# Nanobody changes against a bacterial cysteine methyltransferase

Target, a bacterial cysteine methyltransferase: MKEPNERYRNFFHDVYEVVRLIPPGRVSTYGAIAGYLGSRQGARTVGWAMQAAHALSGPEYVPCHRVINRLGVLTGKQFFGSPTAMQEALEAEGVPIIDDQVQDFAQRFWDPSTELQA

Starting nanobody binder, numbered sequentially along the chain: QVQLQESGGGLVQAGGSLRLSCAASGSISDIYITTWYRQAPGKQREWVATMPYSGLTAYASSVEGRFTLSRDNAKNTVYLQMNSLKPEDTAVYYCNLERNYKGYWGQGTQVTVSS

Computed backbone of the complex, before any changes:
């Protein structure tokens, strides 16, 4: 039973590594991250990793506010400390939000499959 | 509040090198992600490189192999080593230091690369 926790912990770690590389002012999606890391885990499992990432702080900090759904919607906002915290973090980086949706999404989208070269 | 000072910019010939510094006025023990951007006149701000506290450093394809990020925690300073500079690297370079959901920007340092 401990092996399943280690398997998820390894994938979650990979997700965290990718998300830490999303620059301020840019956003990525659960699906784009899943695709970059291999389709075996899917976008839903990236979502679980983002939920778990909210317990991380300090050196392990993960900028969870930069991960949104494929439509540009802030579906993860409920895991932040207030109903507006995710939006406020993105707006402070110059990412405009209207009705829980990133504006100019195509211009702000950061796809790890094209942005990372290693 | 963390205040940042970029330095090390200047005028340099194509093919030359510069080392930019981003020094924080206070402790950077809670700075977990460092990003450099650059902005040329009339252009959008361009991502250059990102270095998390732990994990891999990533570079924009236009600078990979020529630019190197590093960090000196004892001096509360992040460095951007820029080698093999090209005229298209001309820009104001900004560092961003980030702690839990809060980022800090410096005022920028000018890099001018002449042919």
């Amino acid at each position: 039973m401990k092996e399943p926790n280690e398997r998820y912990r390894n994938f979650f770690h990979d997700v965290y590594e990718v998300v830490r590389l999303i620059p301020p002012g840019r956003v990525s999606t659960y699906g784009a991250i899943a695709g970059y890391l291999g389709s075996r885990q899917g976008a839903r499992t990236v979502g679980w990793a983002m939920q778990a990432a909210h317990a991380l702080s300090g050196p392990e900090y993960v900028p969870c506010h930069r991960v949104i759904n494929r439509l540009g919607v802030l579906t993860g906002k409920q895991f932040f400390g207030s109903p507006t915290a995710m939006q406020e973090a993105l707006e402070a980086e110059g990412v405009p939000i209207i009705d829980d949706q990133v504006q100019d999404f195509a211009q702000r989208f950061w796809d790890p499959s094209t942005e990372l070269q290693a | 509040q963390v205040q940042l000072q970029e330095s090390g910019g200047g005028l340099v010939q194509a093919g030359g090198s510069l080392r930019l510094s981003c020094a924080a006025s206070g402790s950077i023990s809670d700075i977990y992600i460092t990003t450099w951007y650059r902005q040329a006149p009339g252009k959008q701000r361009e991502w250059v490189a990102t270095m998390p506290y732990s994990g891999l450093t990533a570079y924009a394809s236009s600078v990979e192999g020529r630019f190197t990020l590093s960090r000196d925690n004892a001096k509360n300073t992040v460095y951007l080593q820029m080698n093999s500079l090209k005229p298209e690297d001309t820009a104001v370079y900004y560092c961003n230091l980030e702690r839990n959901y809060k980022g800090y920007w410096g005022q920028g340092t000018q890099v001018t690369v002449s042919s």

All structures and binding outcomes here are computed predictions, not experimental measurements.

## The CDR3 loop

The first candidate carries R99->I in the binder's CDR3 and ranks worse than its parent, the starting design. R99 only grazes target Y61, and isoleucine finds no lasting partner. The cost may be indirect: binder Y101 gains contacts with target S57 and G58 but loses its backbone hydrogen bond to Y61, while binder Y32 leaves target P59.

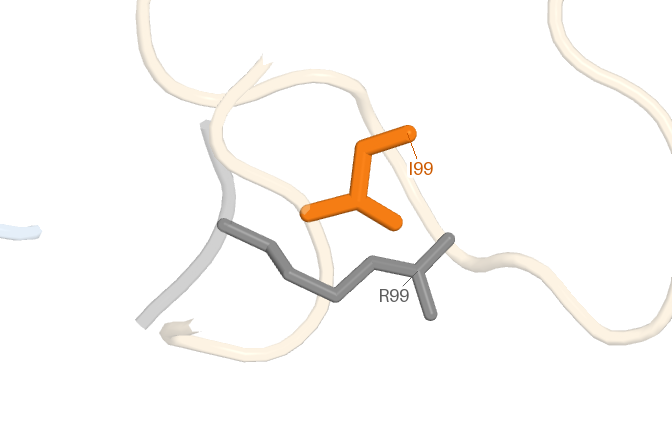
R99->I, with no target residue near enough to draw; close-ups show the old side chain in gray, the new one in orange and target residues in blue. Throughout, dashed lines are the polar contacts of just the one model drawn; a bond that most other predictions lack is treated as absent in the text.

Y101->H, in the same loop, comes out far behind in the prediction. The parent's tyrosine lies against target Y61, P63, H65 and F80 and hydrogen-bonds to Y61 and the V62 backbone. With histidine, the binder cannot be placed reliably. A smaller, more polar ring probably cannot cover the same surface.

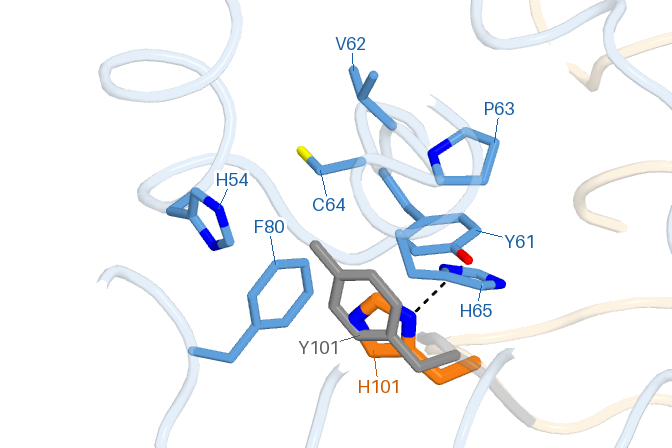
Y101->H with target Y61, V62, P63, H65 and F80.

With Y101->D, the binder is predicted to bind far worse. Again, no trustworthy arrangement of the complex emerges. Aspartate removes the ring and brings a charge to a site lined with proline and aromatic side chains, where shedding water is likely to be costly.

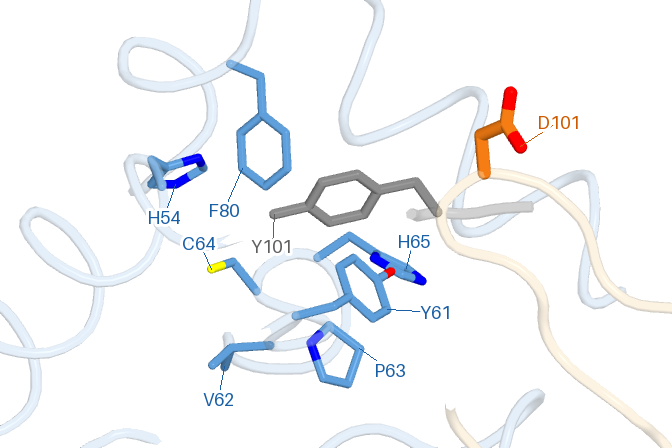
Y101->D beside target Y61, P63, H65 and F80.

N96->W, at the base of CDR3, ranks far better. Asparagine touches only target P24, whereas tryptophan keeps that contact and extends to E93. Broad aromatic faces pair well with proline, and the indole plausibly buries surface that the short amide leaves open. This candidate becomes the parent.

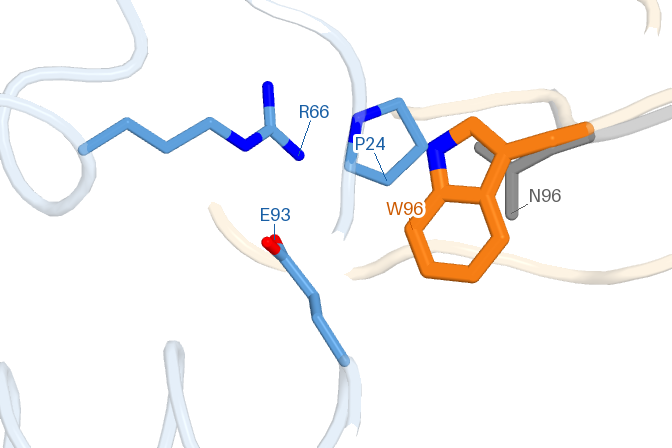
N96->W with target P24, R66 and E93.

Y101->L is predicted to destabilize the complex. In the new parent, the tyrosine also touches target C64. Leucine retains the backbone hydrogen bond to target Y61 and rests against H65, F80 and A89, but gives up the packing on Y61, P63 and C64 and the bond to V62. Binder N100 also trades its hydrogen bond to the target G58 backbone for contact with Y61. Nonpolar bulk appears to replace only part of what tyrosine supplies.

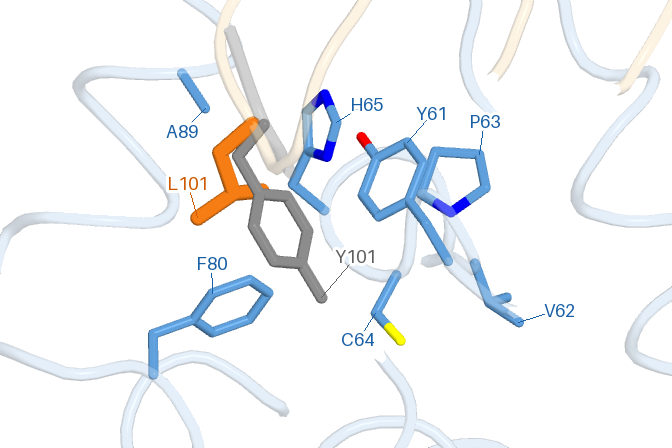
Y101->L among target Y61, P63, H65, F80 and A89.

## CDR2 and the CDR3 tip

The CDR2 change G55->Y comes out far behind the parent in the prediction. Glycine barely reaches target E17, while tyrosine settles against R20. Elsewhere, however, the binder loses the contacts of T35 and Y37 with target P24, and of W47 with P23. The added ring may tilt the nanobody away from these prolines, or the loop may need glycine's flexibility.

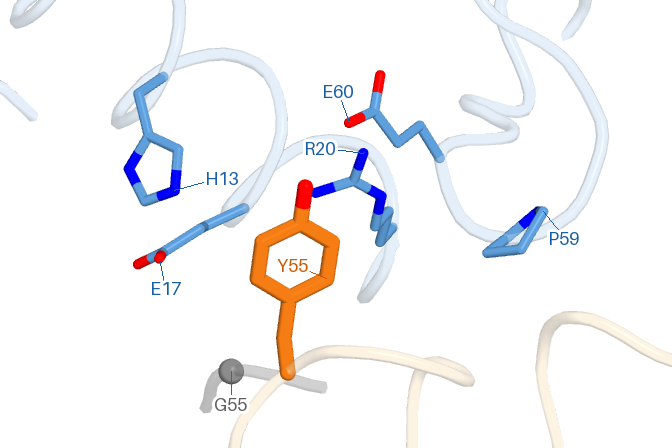
G55->Y near target E17, R20 and P59.

Back in CDR3, Y101->V ranks worse. Valine reaches only target H65 and A89, forfeiting the tyrosine's hydrogen bonds and most of its packing. Binder N100 takes over the backbone bond to target Y61, but this does not seem to compensate for so short a side chain.

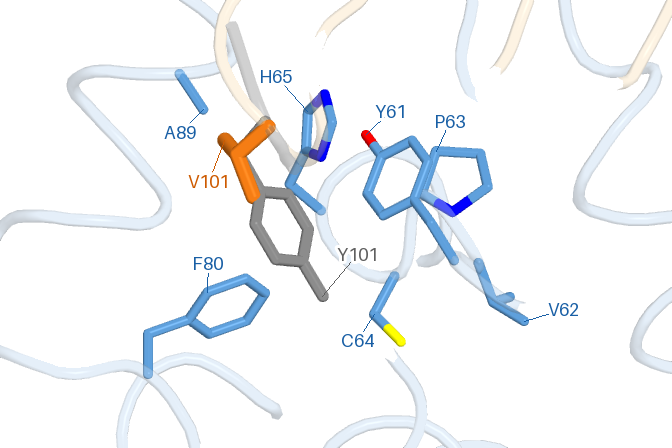
Y101->V with target Y61, H65, F80 and A89.

Y101->K is predicted to bind far worse. Of the tyrosine's target partners, lysine keeps only F80. Across this position, the nonpolar replacements cost less than the polar or charged ones, which suggests a largely hydrophobic site that also rewards tyrosine's shape and hydrogen bonding.

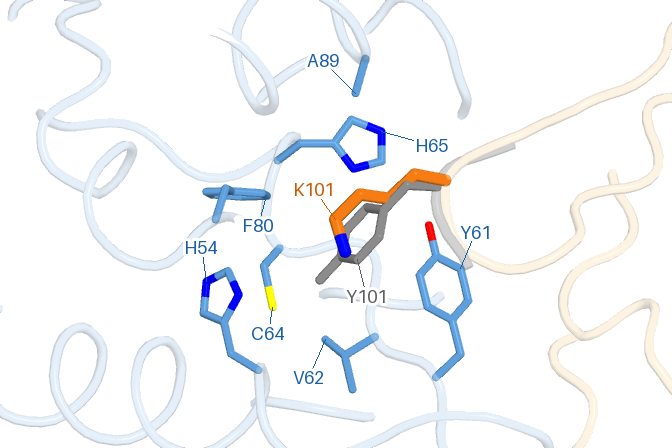
Y101->K beside target Y61, H65 and F80.

## Around target R20, L21, P24 and R66

I33->V, in the binder's CDR1, falls behind in the prediction. Isoleucine spans target R20, Y61 and P63, while valine touches Y61 alone. The missing carbon apparently provides the reach needed to bridge these residues.

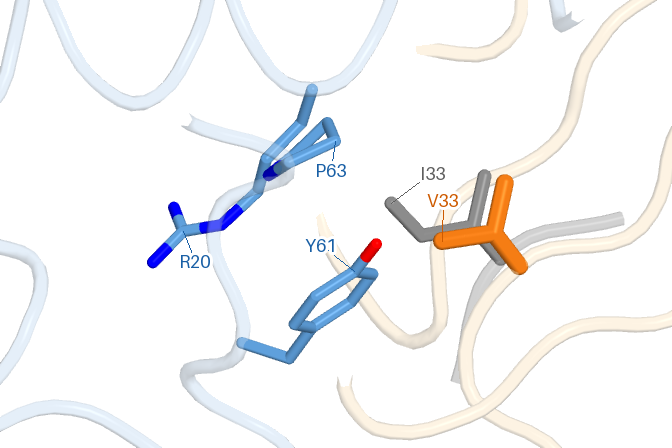
I33->V with target R20, Y61 and P63.

The CDR3 change E98->K ranks far worse. Glutamate forms a salt bridge with target R66 and both packs against and hydrogen-bonds to Y61. The lysine candidate has no dependable binding geometry, probably because the charge reversal turns attraction to R66 into repulsion.

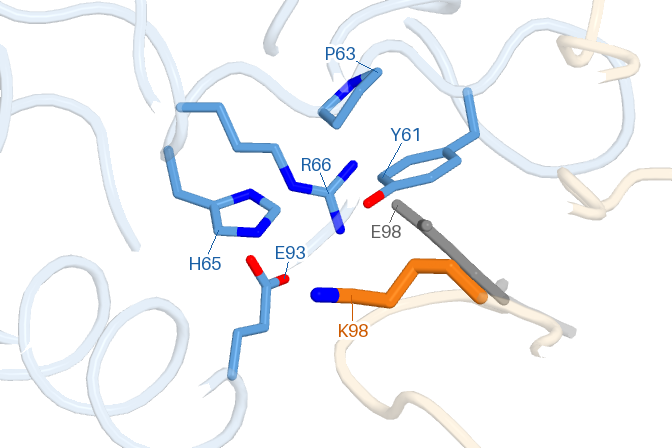
E98->K overlaid on the parent's pose, near target Y61, R66 and E93.

For T50->V in CDR2, the prediction is weaker binding. Both side chains, similar in size, lie against target L21. Binder S54 gains a hydrogen bond to the target P59 backbone as binder N100 loses its bond to G58. These contacts offer no clear explanation for the decline.

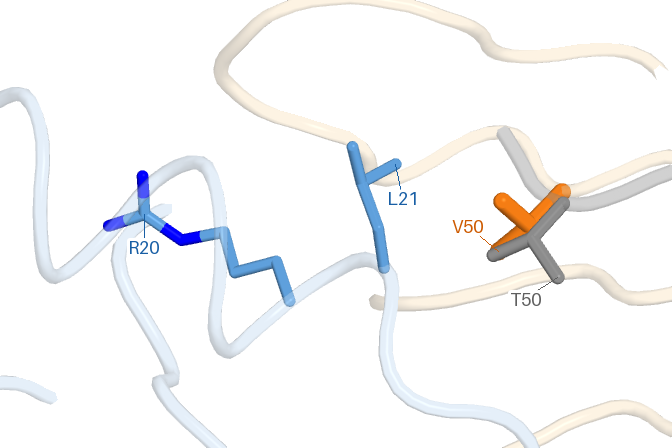
T50->V next to target R20 and L21.

W96->K, in CDR3, is predicted to destabilize the complex greatly. The tryptophan's contacts with target P24 and E93 give way to an uncertain placement of the whole binder. Although lysine could in principle pair with E93, it lacks a broad face and would also lie near target R66. Together with the asparagine result, this points to packing surface as the main need here.

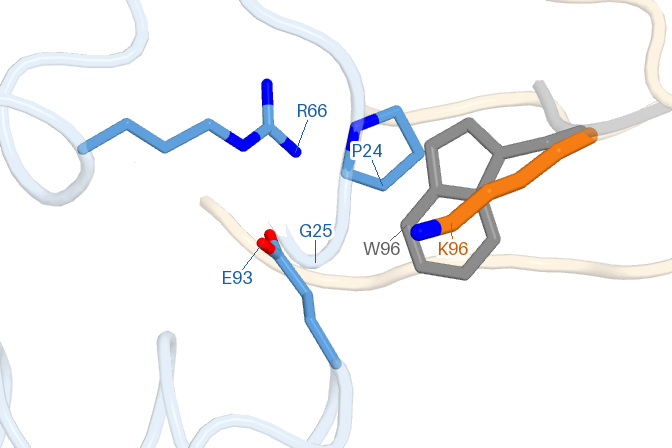
W96->K overlaid on the parent's pose, with target P24, R66 and E93.

P52->W, in CDR2, comes out far behind in the prediction. Proline fits against target R20 and L21, whereas tryptophan yields no convincing complex. The indole may be too large for the space, and removing proline may also loosen the loop.

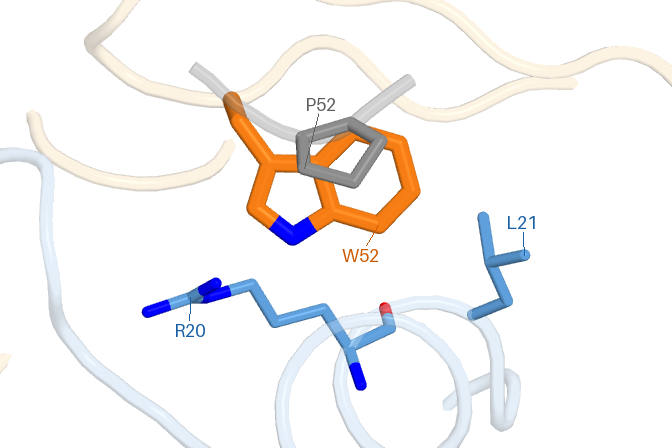
P52->W beside target R20 and L21.

The candidate with I33->W in CDR1 ranks far worse. Tryptophan hydrogen-bonds to the target R20 backbone and touches P23, P24, Y61 and R66, but loses isoleucine's packing on R20 and P63. The wider reach does not itself explain the outcome, though crowding is plausible. With valine also behind, this site seems to select for a side chain of isoleucine's size.

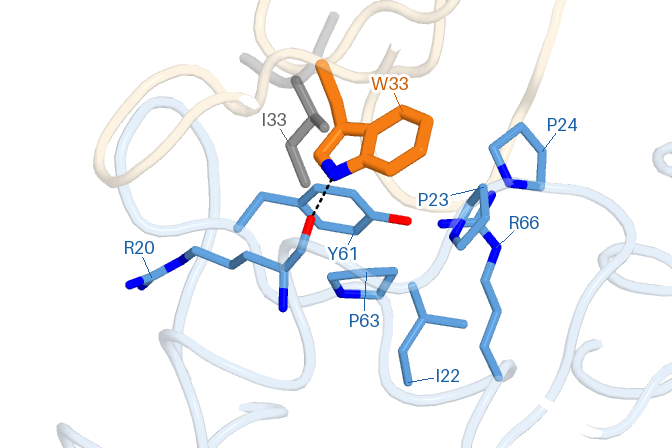
I33->W among target R20, P23, P24, Y61 and R66.

T50->I, in CDR2, is predicted to bind better. Like threonine, isoleucine rests on target L21, and binder A58 now loses its contact with that leucine. Since valine ranks worse, removing the hydroxyl is not sufficient. The extra carbon may fit L21 more closely, although the contacts alone do not establish this. The change is carried forward, joining W96 in the parent.

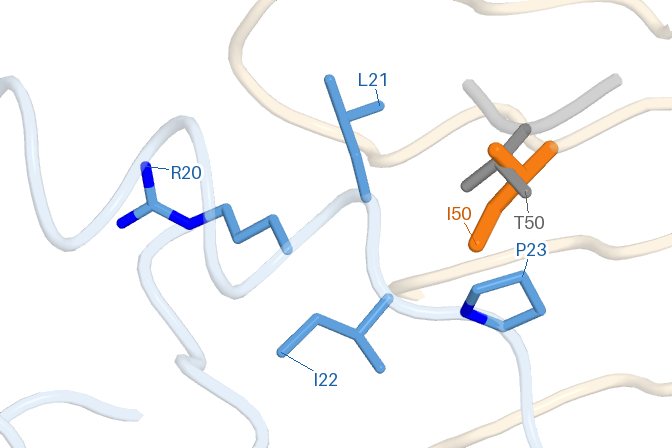
T50->I with target R20, L21, I22 and P23.

E98->Q, in CDR3, ranks worse than this parent. Removing the charge ends an unfavorable approach to target E93, but also the salt bridge with R66. The binder adopts a different pose, in which glutamine leaves target Y61 to pack against F79 and hydrogen-bond to its backbone. As with lysine, the result suggests that the negative charge helps fix the binder's orientation.

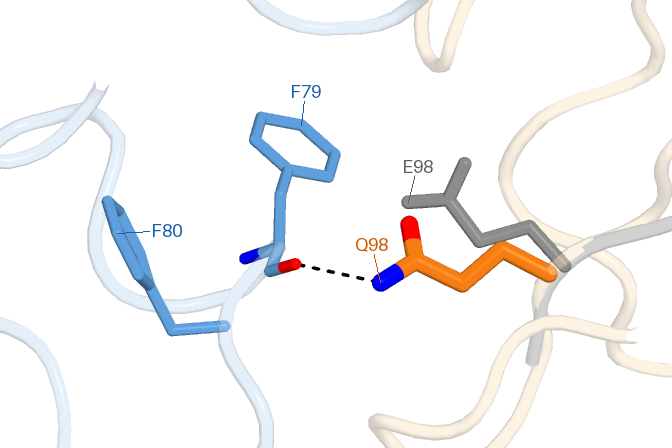
E98->Q near target F79 and F80, with the parent overlaid on the new pose.

## The whole interface

The best design combines N96->W and T50->I. It ranks far better than the starting nanobody, and its interface is predicted with confidence.

Final sequence: QVQLQESGGGLVQAGGSLRLSCAASGSISDIYITTWYRQAPGKQREWVAIMPYSGLTAYASSVEGRFTLSRDNAKNTVYLQMNSLKPEDTAVYYCWLERNYKGYWGQGTQVTVSS

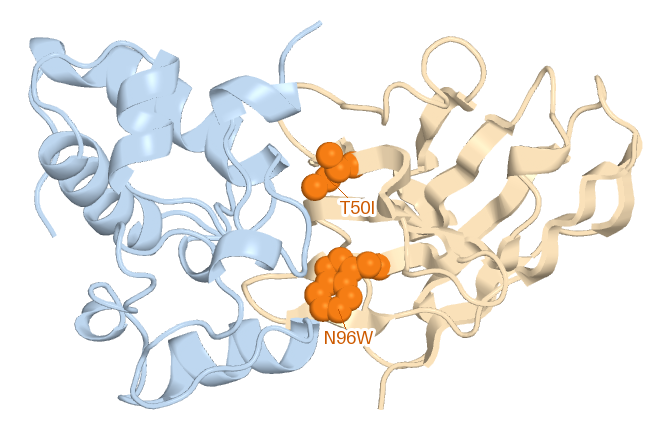
The final complex, with the target in pale blue, the binder in pale orange and the changed side chains I50 and W96 as orange spheres.

The predictions favor a binder that covers both the target's R20–P24 stretch and its G58–R66 stretch. On the first, they favor a broad aromatic at binder position 96 against P24 and E93, isoleucine at 50 against L21, and compact proline at 52 against R20 and L21. Binder T35, Y37 and W47 also contact the target's prolines here, although no candidate changes them.

On the second stretch, the predictions favor tyrosine at binder position 101, for its packing and hydrogen bonds along target Y61–H65 and its contact with F80, and glutamate at 98, opposite R66. Isoleucine at binder position 33 links the two stretches, and R99 and G55 are best retained despite their minimal contact.

The predictions disfavor smaller or charged side chains at binder position 101, lysine at 96, loss of the negative charge at 98, valine at 33 or 50, and large aromatics at 33, 52 or 55. Added bulk is favored only where it appears to fill available space while leaving the main contacts in place.